The target is SycN from Lampropedia aestuarii, a chaperone of the type III secretion system.

Target sequence: MSLEQALTELGQNIQLEISPAQAAQGLQLRLDSQARLGIAAHETHVRVHISHPVQAYETSPLLLRALKQDTMASGDALIQHGWFEQDAQDWFVQAIQIPLEQINATRLLQAIDLLMSRFELLRAS

The site combines a helical patch, from Ser60 to Leu67, with a β-strand running from Gln80 to Glu85. The loop residues Gln69 and Thr71 follow the helix, and neighboring strands add residues such as His42, Arg47 and Val93. All structures and binding outcomes here are computed, and none has been measured.

The starting design is a 65-residue minibinder: MVRILLDKNGEVIKVIDDDDEDEDEEVEVLEKIETDNYVLVYLRIGDKNYGVLGSKKYPNEIIFQ

The predicted pose of the binder on its target:
């Protein structure tokens, strides 16, 4: 299934109309929490990322907690983590890459759920 | 868009700044913290700071908006 088809189906699953032009460029959304969700093709993989707005004092503790936790136990557990500052706002970034040949709406939803759950775990600690 | 490539040891292989390809920016490693499976690298690229968590099993590419 192509990324464009998977994004169209994802939109139907979350009751969001994604035009063919939007699906061809990838997906960029701002969530209710003000987090930024992005889904786009990059070479042989699709990158699913969520950037969470955080306070400056949270950045190192979040990264250190992520560093000290063991690998995720699942086969898609390699979650990339990062931090950057843009326009005086600190962003905590999580991303996962999925091979293009594995892409469908279910896989994208699972990736989004994984990233959101991981962030909640890190922040609650 | 800034792309940061790390090797398995947390060493910076390459930094690609799609918005400023004509300018060579200095990359400084500020701190590196390791566990058995992961490495956390704090970087300064130009006048901006980044934190990147990488895997020791695979080279990593992290992308910032």
């Amino acid at each position: 299934m192509s990324l464009e088809q998977a994004l169209t189906e994802l939109g139907q699953n979350i009751q969001l109309e994604i035009s063919p032009a939007q699906a061809a460029q990838g997906l960029q959304l701002r969530l209710d929490s003000q987090a930024r969700l992005g889904i786009a093709a990059h070479e042989t993989h699709v990158r699913v990322h969520i950037s969470h707005p955080v306070q400056a004092y949270e950045t190192s503790p979040l990264l250190l907690r992520a560093l000290k936790q063991d690998t995720m136990a699942s086969g898609d557990a390699l979650i990339q983590h990062g931090w950057f500052e843009q326009d005086a706002q600190d962003w905590f970034v999580q991303a996962i890459q999925i091979p293009l040949e594995q892409i469908n709406a279910t896989r994208l939803l699972q990736a989004i759920d994984l990233l959101m759950s991981r962030f909640e775990l890190l922040r609650a600690s | 868009m800034v792309r940061i490539l790390l090797d398995k040891n947390g060493e910076v292989i390459k930094v690609i700044d799609d918005d400023d390809e004509d300018e060579d920016e200095e990359v400084e490693v500020l701190e590196k913290i390791e566990t058995d499976n992961y490495v956390l690298v704090y970087l300064r690229i130009g006048d901006k700071n980044y934190g990147v968590l990488g895997s020791k099993k695979y080279p990593n590419e992290i992308i910032f908006q």

Its fifth strand pairs with the target's strand, Gly51 with target Trp83 and Leu53 with target His81. The binder's Ile33, Leu40 and Leu53 lie against the target helix, while its Phe64 rests on the target's strands. Each mutant is made from the running best, which at first is this starting design.

## Mutant 1: Y38W, E61D

Carrying Y38W and E61D, the binder is predicted to form a weaker interaction with the target than the running best does. Tyr38, on the binder's fourth strand, rests against target Thr71, whereas the larger tryptophan lies against Leu67, Asp70 and Leu78. On the sixth strand, Glu61 hydrogen-bonds to target His42 and Gln80. The shorter aspartate gives these up for a salt bridge and a backbone hydrogen bond with target Arg47. The new contacts apparently do not repay the lost ones, though either edit could be responsible. Neither is kept.

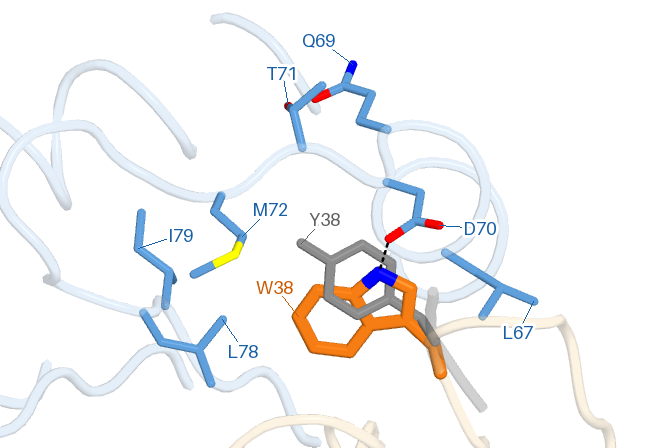
Y38W near target Leu67, Asp70, Thr71 and Leu78, with the old side chain in gray, the new one in orange and target residues in blue. The close-ups each come from a single predicted structure, whose polar contacts are dashed; the text counts only contacts that most of the models share.

## Mutant 2: Y38K

The Y38K variant should bind the target more tightly than the running best. In place of the tyrosine's contact with target Thr71, the lysine lies along Leu67 and hydrogen-bonds to the backbone of Ala66 and Gln69. Carbonyl groups at the end of a helix often lack partners, and a flexible side chain tipped with a positive amine is well suited to reach them. That probably explains the gain, which belongs to this edit alone. Y38K is carried forward.

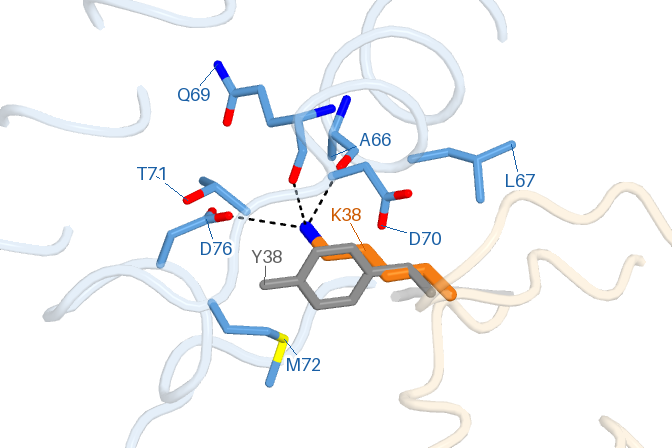
Y38K beside target Ala66, Leu67, Gln69 and Thr71.

## Mutant 3: L53I, I62F

Per the model, binding after L53I and I62F moves upward relative to the running best. Isoleucine at binder position 53 keeps the backbone pairing with target His81 and the contacts with Ala66 and Leu67, while its side chain trades His81 for Leu63. Being β-branched, it also suits a strand. On the sixth strand, Ile62 touches target His81, and the phenylalanine replacing it leans on Gln80 instead. The binder's Ile33 also reaches target Leu64. Fuller coverage of the helix's leucines may be what helps, but the credit cannot be divided between the edits. Both are kept.

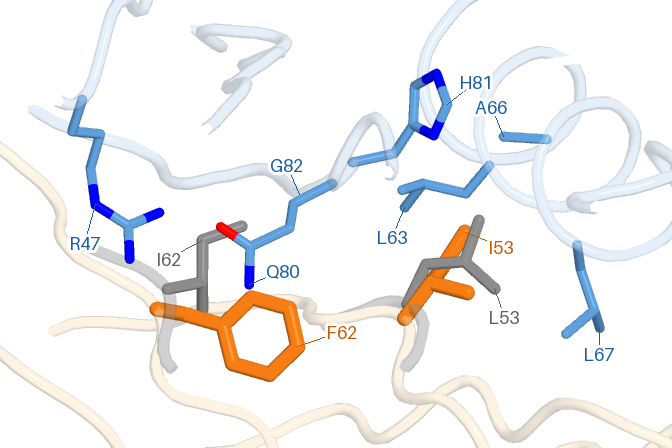
L53I and I62F among target Leu63, Ala66, Leu67, Gln80 and His81.

## Mutant 4: Y42F, V52L, I53R

Against the target, the form with Y42F, V52L and I53R is predicted to perform far worse than the running best. It finds no reliable placement, so there are no new contacts to read. In the running best, the binder's Tyr42 meets target Leu63 and Trp83, Val52 only grazes His81 and Gly82, and Ile53 sits against Leu63, Ala66 and Leu67. Putting a long, charged arginine into that nonpolar patch is the likeliest cause, although it is not tested alone. All three edits are dropped.

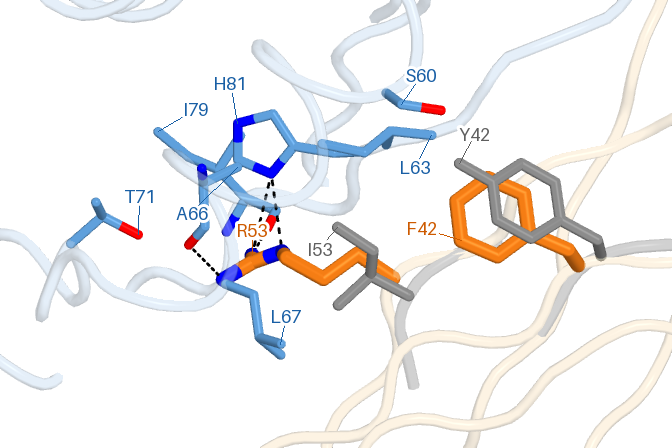
I53R and Y42F, with target Ser60, Leu63, Ala66, Leu67 and His81.

## Mutant 5: Y50F

In the Y50F variant, the predicted interaction with the target is preserved. Position 50, on the binder's pairing strand, lies against target Phe84 with either ring. The tyrosine hydroxyl therefore seems to add little. The running best keeps Tyr50.

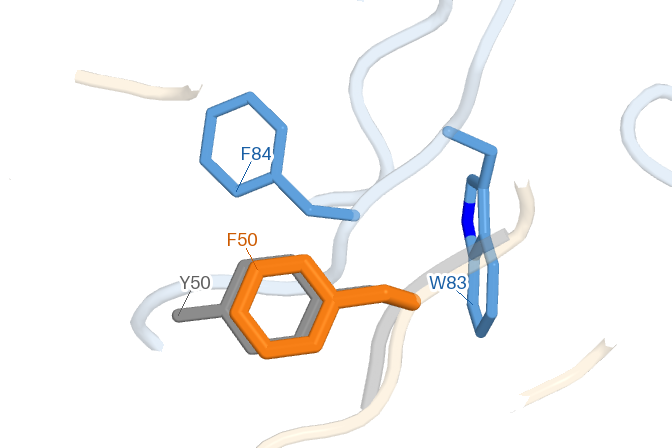
Y50F next to target Trp83 and Phe84.

## Mutant 6: L40E, N49K, F64Y

Carrying L40E, N49K and F64Y, the binder is expected to interact with the target far more weakly than the running best, and its position on the target becomes uncertain. Before the edits, the binder's Leu40 covers target Leu63 and Leu67. Its Asn49 touches target Trp83 and pairs through the backbone with Glu85, and its Phe64 nestles among Gly82, Trp83, Phe84 and Val93. A carboxylate between leucines would be costly to strip of water, and a hydroxyl at 64 could be awkward in a nonpolar pocket. The lysine cannot be ruled out either. None is kept.

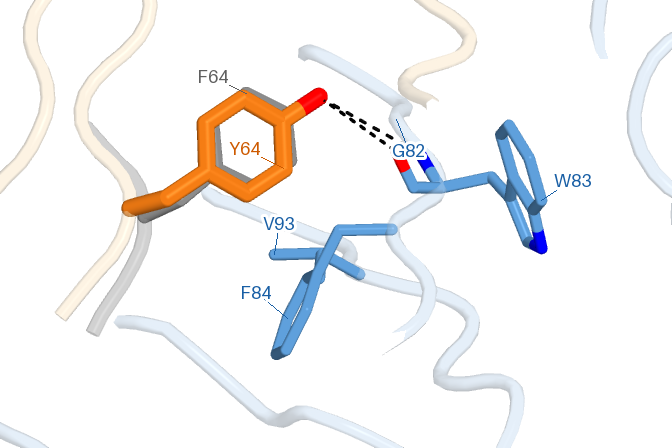
F64Y amid target Gly82, Trp83, Phe84 and Val93.

## Mutant 7: V39A, Y42H

The V39A and Y42H variant should bind the target about as well as the running best. On the binder's fourth strand, position 39 only brushes target Leu67, as valine or as alanine. Histidine at 42 keeps the tyrosine's contact with target Trp83 but no longer reaches Leu63, and the binder's Ile33 loses target Leu64. These contacts appear to be dispensable here. The running best is unchanged.

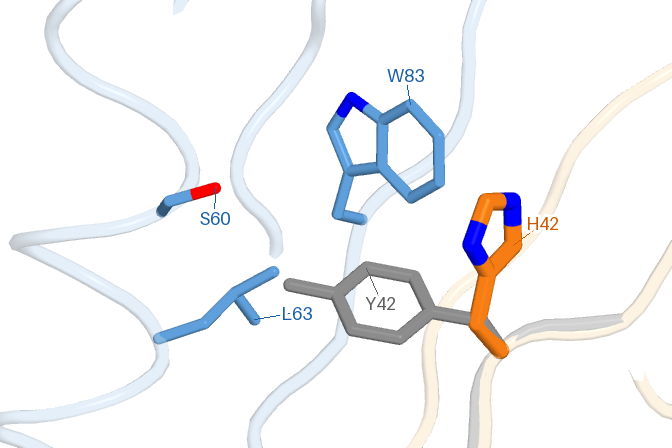
Y42H with target Ser60, Leu63 and Trp83.

## Mutant 8: G51A, Y58G, Q65N

Per the model, G51A, Y58G and Q65N together raise binding above that of the running best. Binder Ala51 retains the glycine's backbone pairing with target Trp83 and adds a methyl group against that residue, while binder Tyr42 loses its own contact with it. Loop position 58 has no lasting contact before or after, but neighboring Pro59 gains a backbone hydrogen bond with target Gln80, perhaps because glycine lets the loop settle differently. Position 65 stays at the fringe, skimming target Gln28 and His49 instead of Gln28 and Gln86. No single edit can be credited, and all three are carried forward.

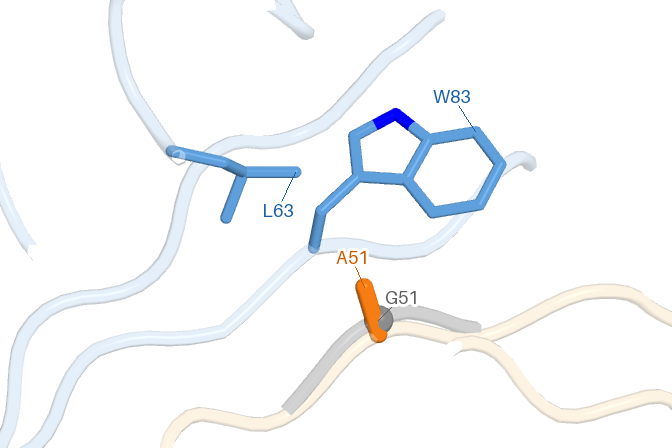
G51A beside target Leu63 and Trp83.

## Mutant 9: Y50F

Against the target, the Y50F form, now with Ala51 next door, is predicted to perform on a par with the running best. Phenylalanine again takes over the tyrosine's contact with target Phe84. The binder's Asn49 pairs with the backbone of target Glu85 and its Pro59 leans on Gln80, without evident benefit. Tyr50 stays.

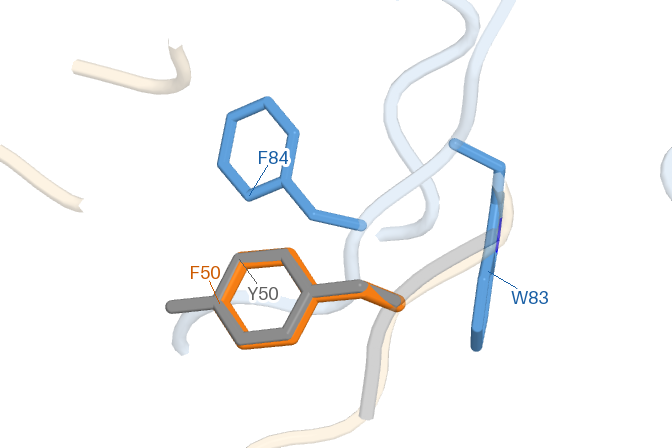
Y50F alongside target Trp83 and Phe84.

## Mutant 10: A51L, P59F, F62H

In the variant with A51L, P59F and F62H, the predicted interaction is greatly weakened, and no dependable complex emerges. Binder Ala51 sits directly against target Trp83, where the backbones pair, so a leucine may be too large to let the strands meet. The other edits replace binder Pro59 and Phe62, both in contact with target Gln80, and could disturb that end of the interface as well. The edits are discarded.

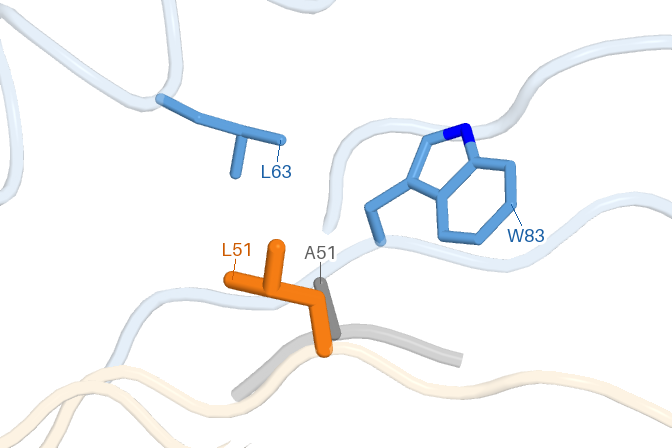
A51L near target Leu63 and Trp83.

## Mutant 11: A51G, V52I, N60S

Carrying A51G, V52I and N60S, the binder forms a modelled interaction that roughly matches that of the running best. Binder Gly51 keeps the backbone pairing with target Trp83 but loses the methyl contact. Ile52 skims target His81 and Gly82 as the valine does, and Ser60 loses the asparagine's faint touch on Gln80. Elsewhere, binder Lys38 and Ile53 shed some helix contacts while Thr35 gains a hydrogen bond to target Thr71. The tie cautions against attributing mutant 8's gain to alanine alone. The running best stands.

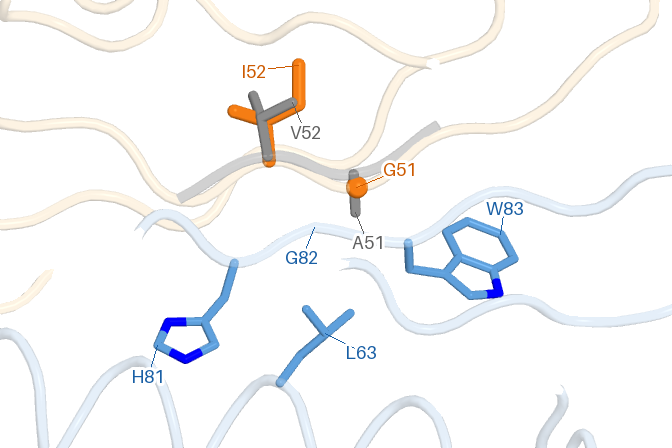
A51G and V52I, with target Leu63, His81, Gly82 and Trp83.

## Mutant 12: E25I

The E25I variant should bind about as tightly as the running best. Position 25 lies in a binder loop and makes no persistent contact with the target as either residue, which probably explains why exchanging a charge for a nonpolar group matters so little. The backbone pairing of binder Asn49 with target Glu85 reappears, again to no clear effect. The edit is not kept.

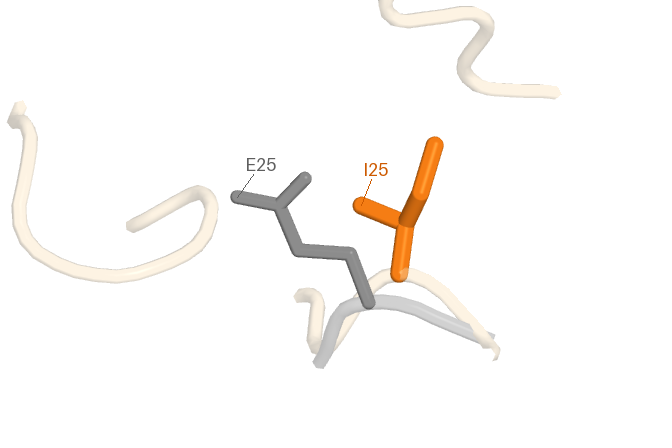
E25I, with no target residue close enough to be drawn.

## Mutant 13: K48R

Per the model, binding after K48R moves neither up nor down relative to the running best. Although position 48 is on the binder's pairing strand, neither lysine nor arginine holds a contact with the target, and the charge is conserved. Binder Asn49 once more pairs with target Glu85. Lys48 remains.

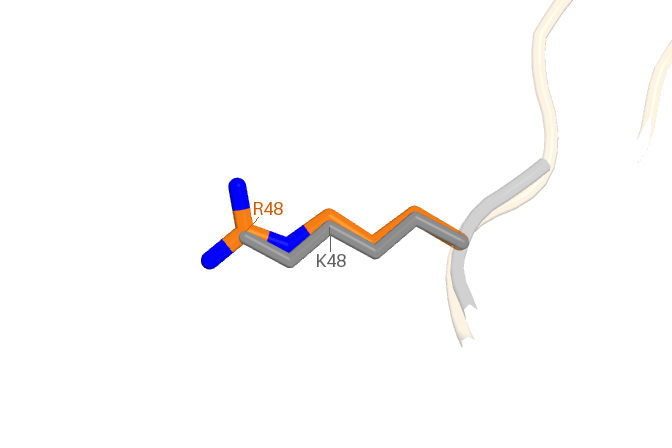
K48R, which has no target residue near enough to show.

## Mutant 14: I33W, L40W, F62L

Against the target, the form with I33W, L40W and F62L is computed to perform far worse than the running best, with no trustworthy binding geometry. The binder's Ile33 and Leu40 together cover target Leu63, Leu64 and Leu67. Tryptophans are hydrophobic too, but their bulk may hold the binder's sheet away from the helix. F62L also removes the ring that rests on target Gln80, and its share of the loss is unknown. None is carried forward.

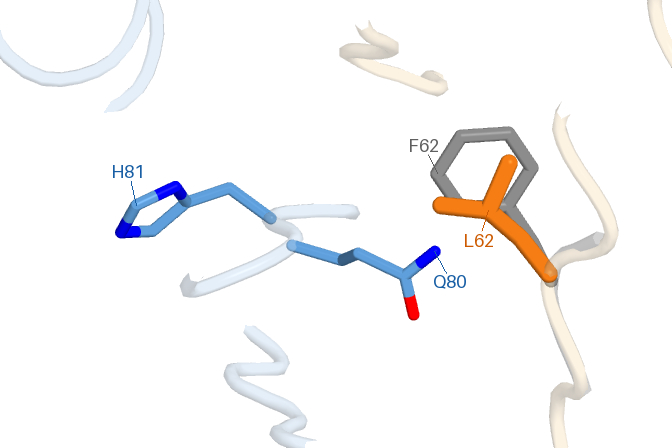
F62L beside target Gln80 and His81.

## Mutant 15: I63V, F64I

In the I63V and F64I variant, the predicted interaction is weaker than in the running best. Both edits shrink side chains on the binder's sixth strand. Val63 still touches target Arg47 but loses the isoleucine's contact with His42 and its backbone hydrogen bond to Arg47. Ile64 reaches only target Phe84, where the phenylalanine also meets Gly82, Trp83 and Val93. Binder Pro59 loses its hydrogen bond with target Gln80 too. The pair seems to leave this surface underfilled, and both edits are dropped.

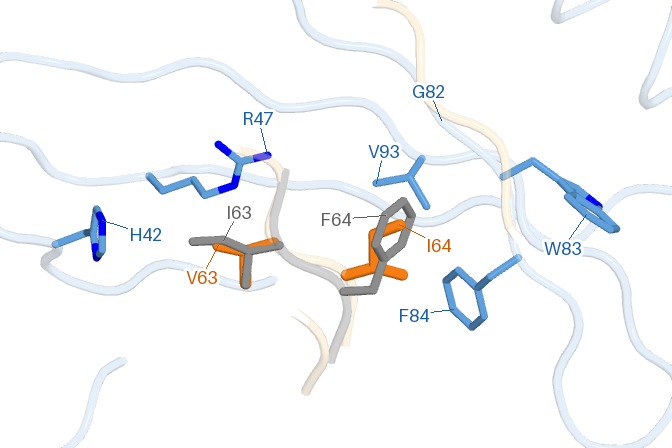
F64I and I63V, with target His42, Arg47, Gly82, Trp83, Phe84 and Val93.

## Mutant 16: K38N, L40M, N65R

Carrying K38N, L40M and N65R, the binder is predicted to hold the target more weakly than the running best. Binder Lys38 hydrogen-bonds to the backbone of target Ala66 and lies along Leu67 and Thr71. Asparagine bonds to the backbone of Leu67 and Gln69 instead, but lacks both that packing and the charge. Met40 touches the same target leucines as Leu40, and Arg65 makes only glancing contacts. Losing the lysine is a plausible cause, though the contacts do not settle it, especially as binder Thr35 and Glu61 gain hydrogen bonds. The edits are not kept.

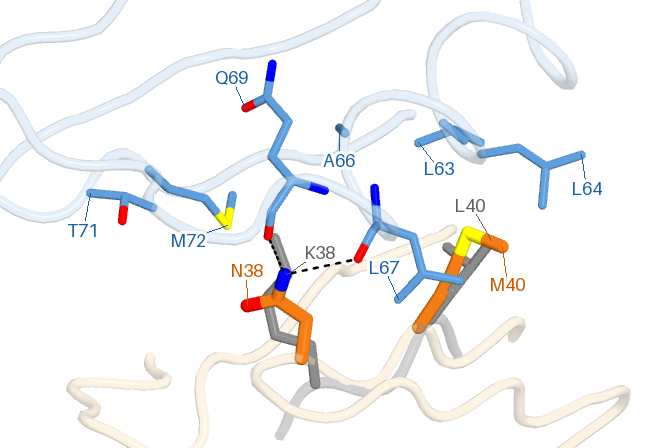
K38N and L40M against target Leu63, Ala66, Leu67, Gln69 and Thr71.

## The final design

The best design overall is mutant 8, which carries Y38K, G51A, L53I, Y58G, I62F and Q65N. It is predicted to bind far better than the starting design, and its interface is modelled with confidence.

Final sequence: MVRILLDKNGEVIKVIDDDDEDEDEEVEVLEKIETDNKVLVYLRIGDKNYAVIGSKKGPNEFIFN

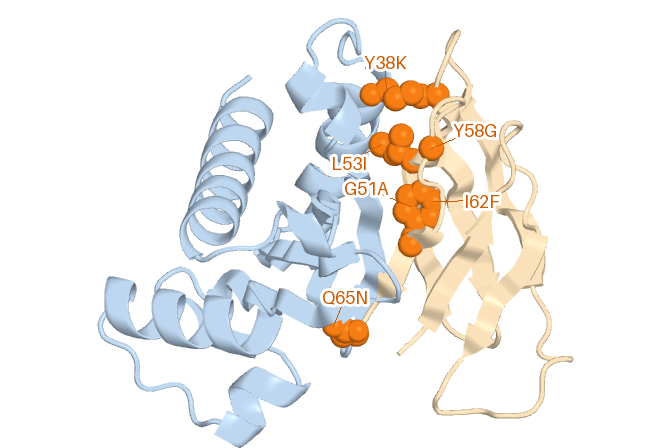
The whole final complex, with the target in pale blue, the binder in pale orange and the side chains that differ from the start as orange spheres.

## What the target wants

The predictions favor a binder that pairs a strand with target His81 and Trp83 while covering the helix's Leu63, Leu64 and Leu67 with medium-sized aliphatic side chains, here Ile33, Leu40 and Ile53. They favor a small residue, alanine or glycine, at binder position 51, and lysine at 38 to reach the backbone at the end of the target helix, the only gain traced to a single edit. On the binder's sixth strand, they favor Phe62 against target Gln80, Ile63 against His42 and Arg47, and Phe64 in the pocket of Gly82, Trp83, Phe84 and Val93. Tyrosine and phenylalanine serve equally at binder position 50, and the changes tried at 25 and 48 make no clear difference.

The predictions argue against charges at binder positions 40 and 53, bulky residues at 33, 40 and 51, and smaller ones at 63 and 64. Each of these warnings comes from a mutant with several edits, so it is an inference about the likely cause.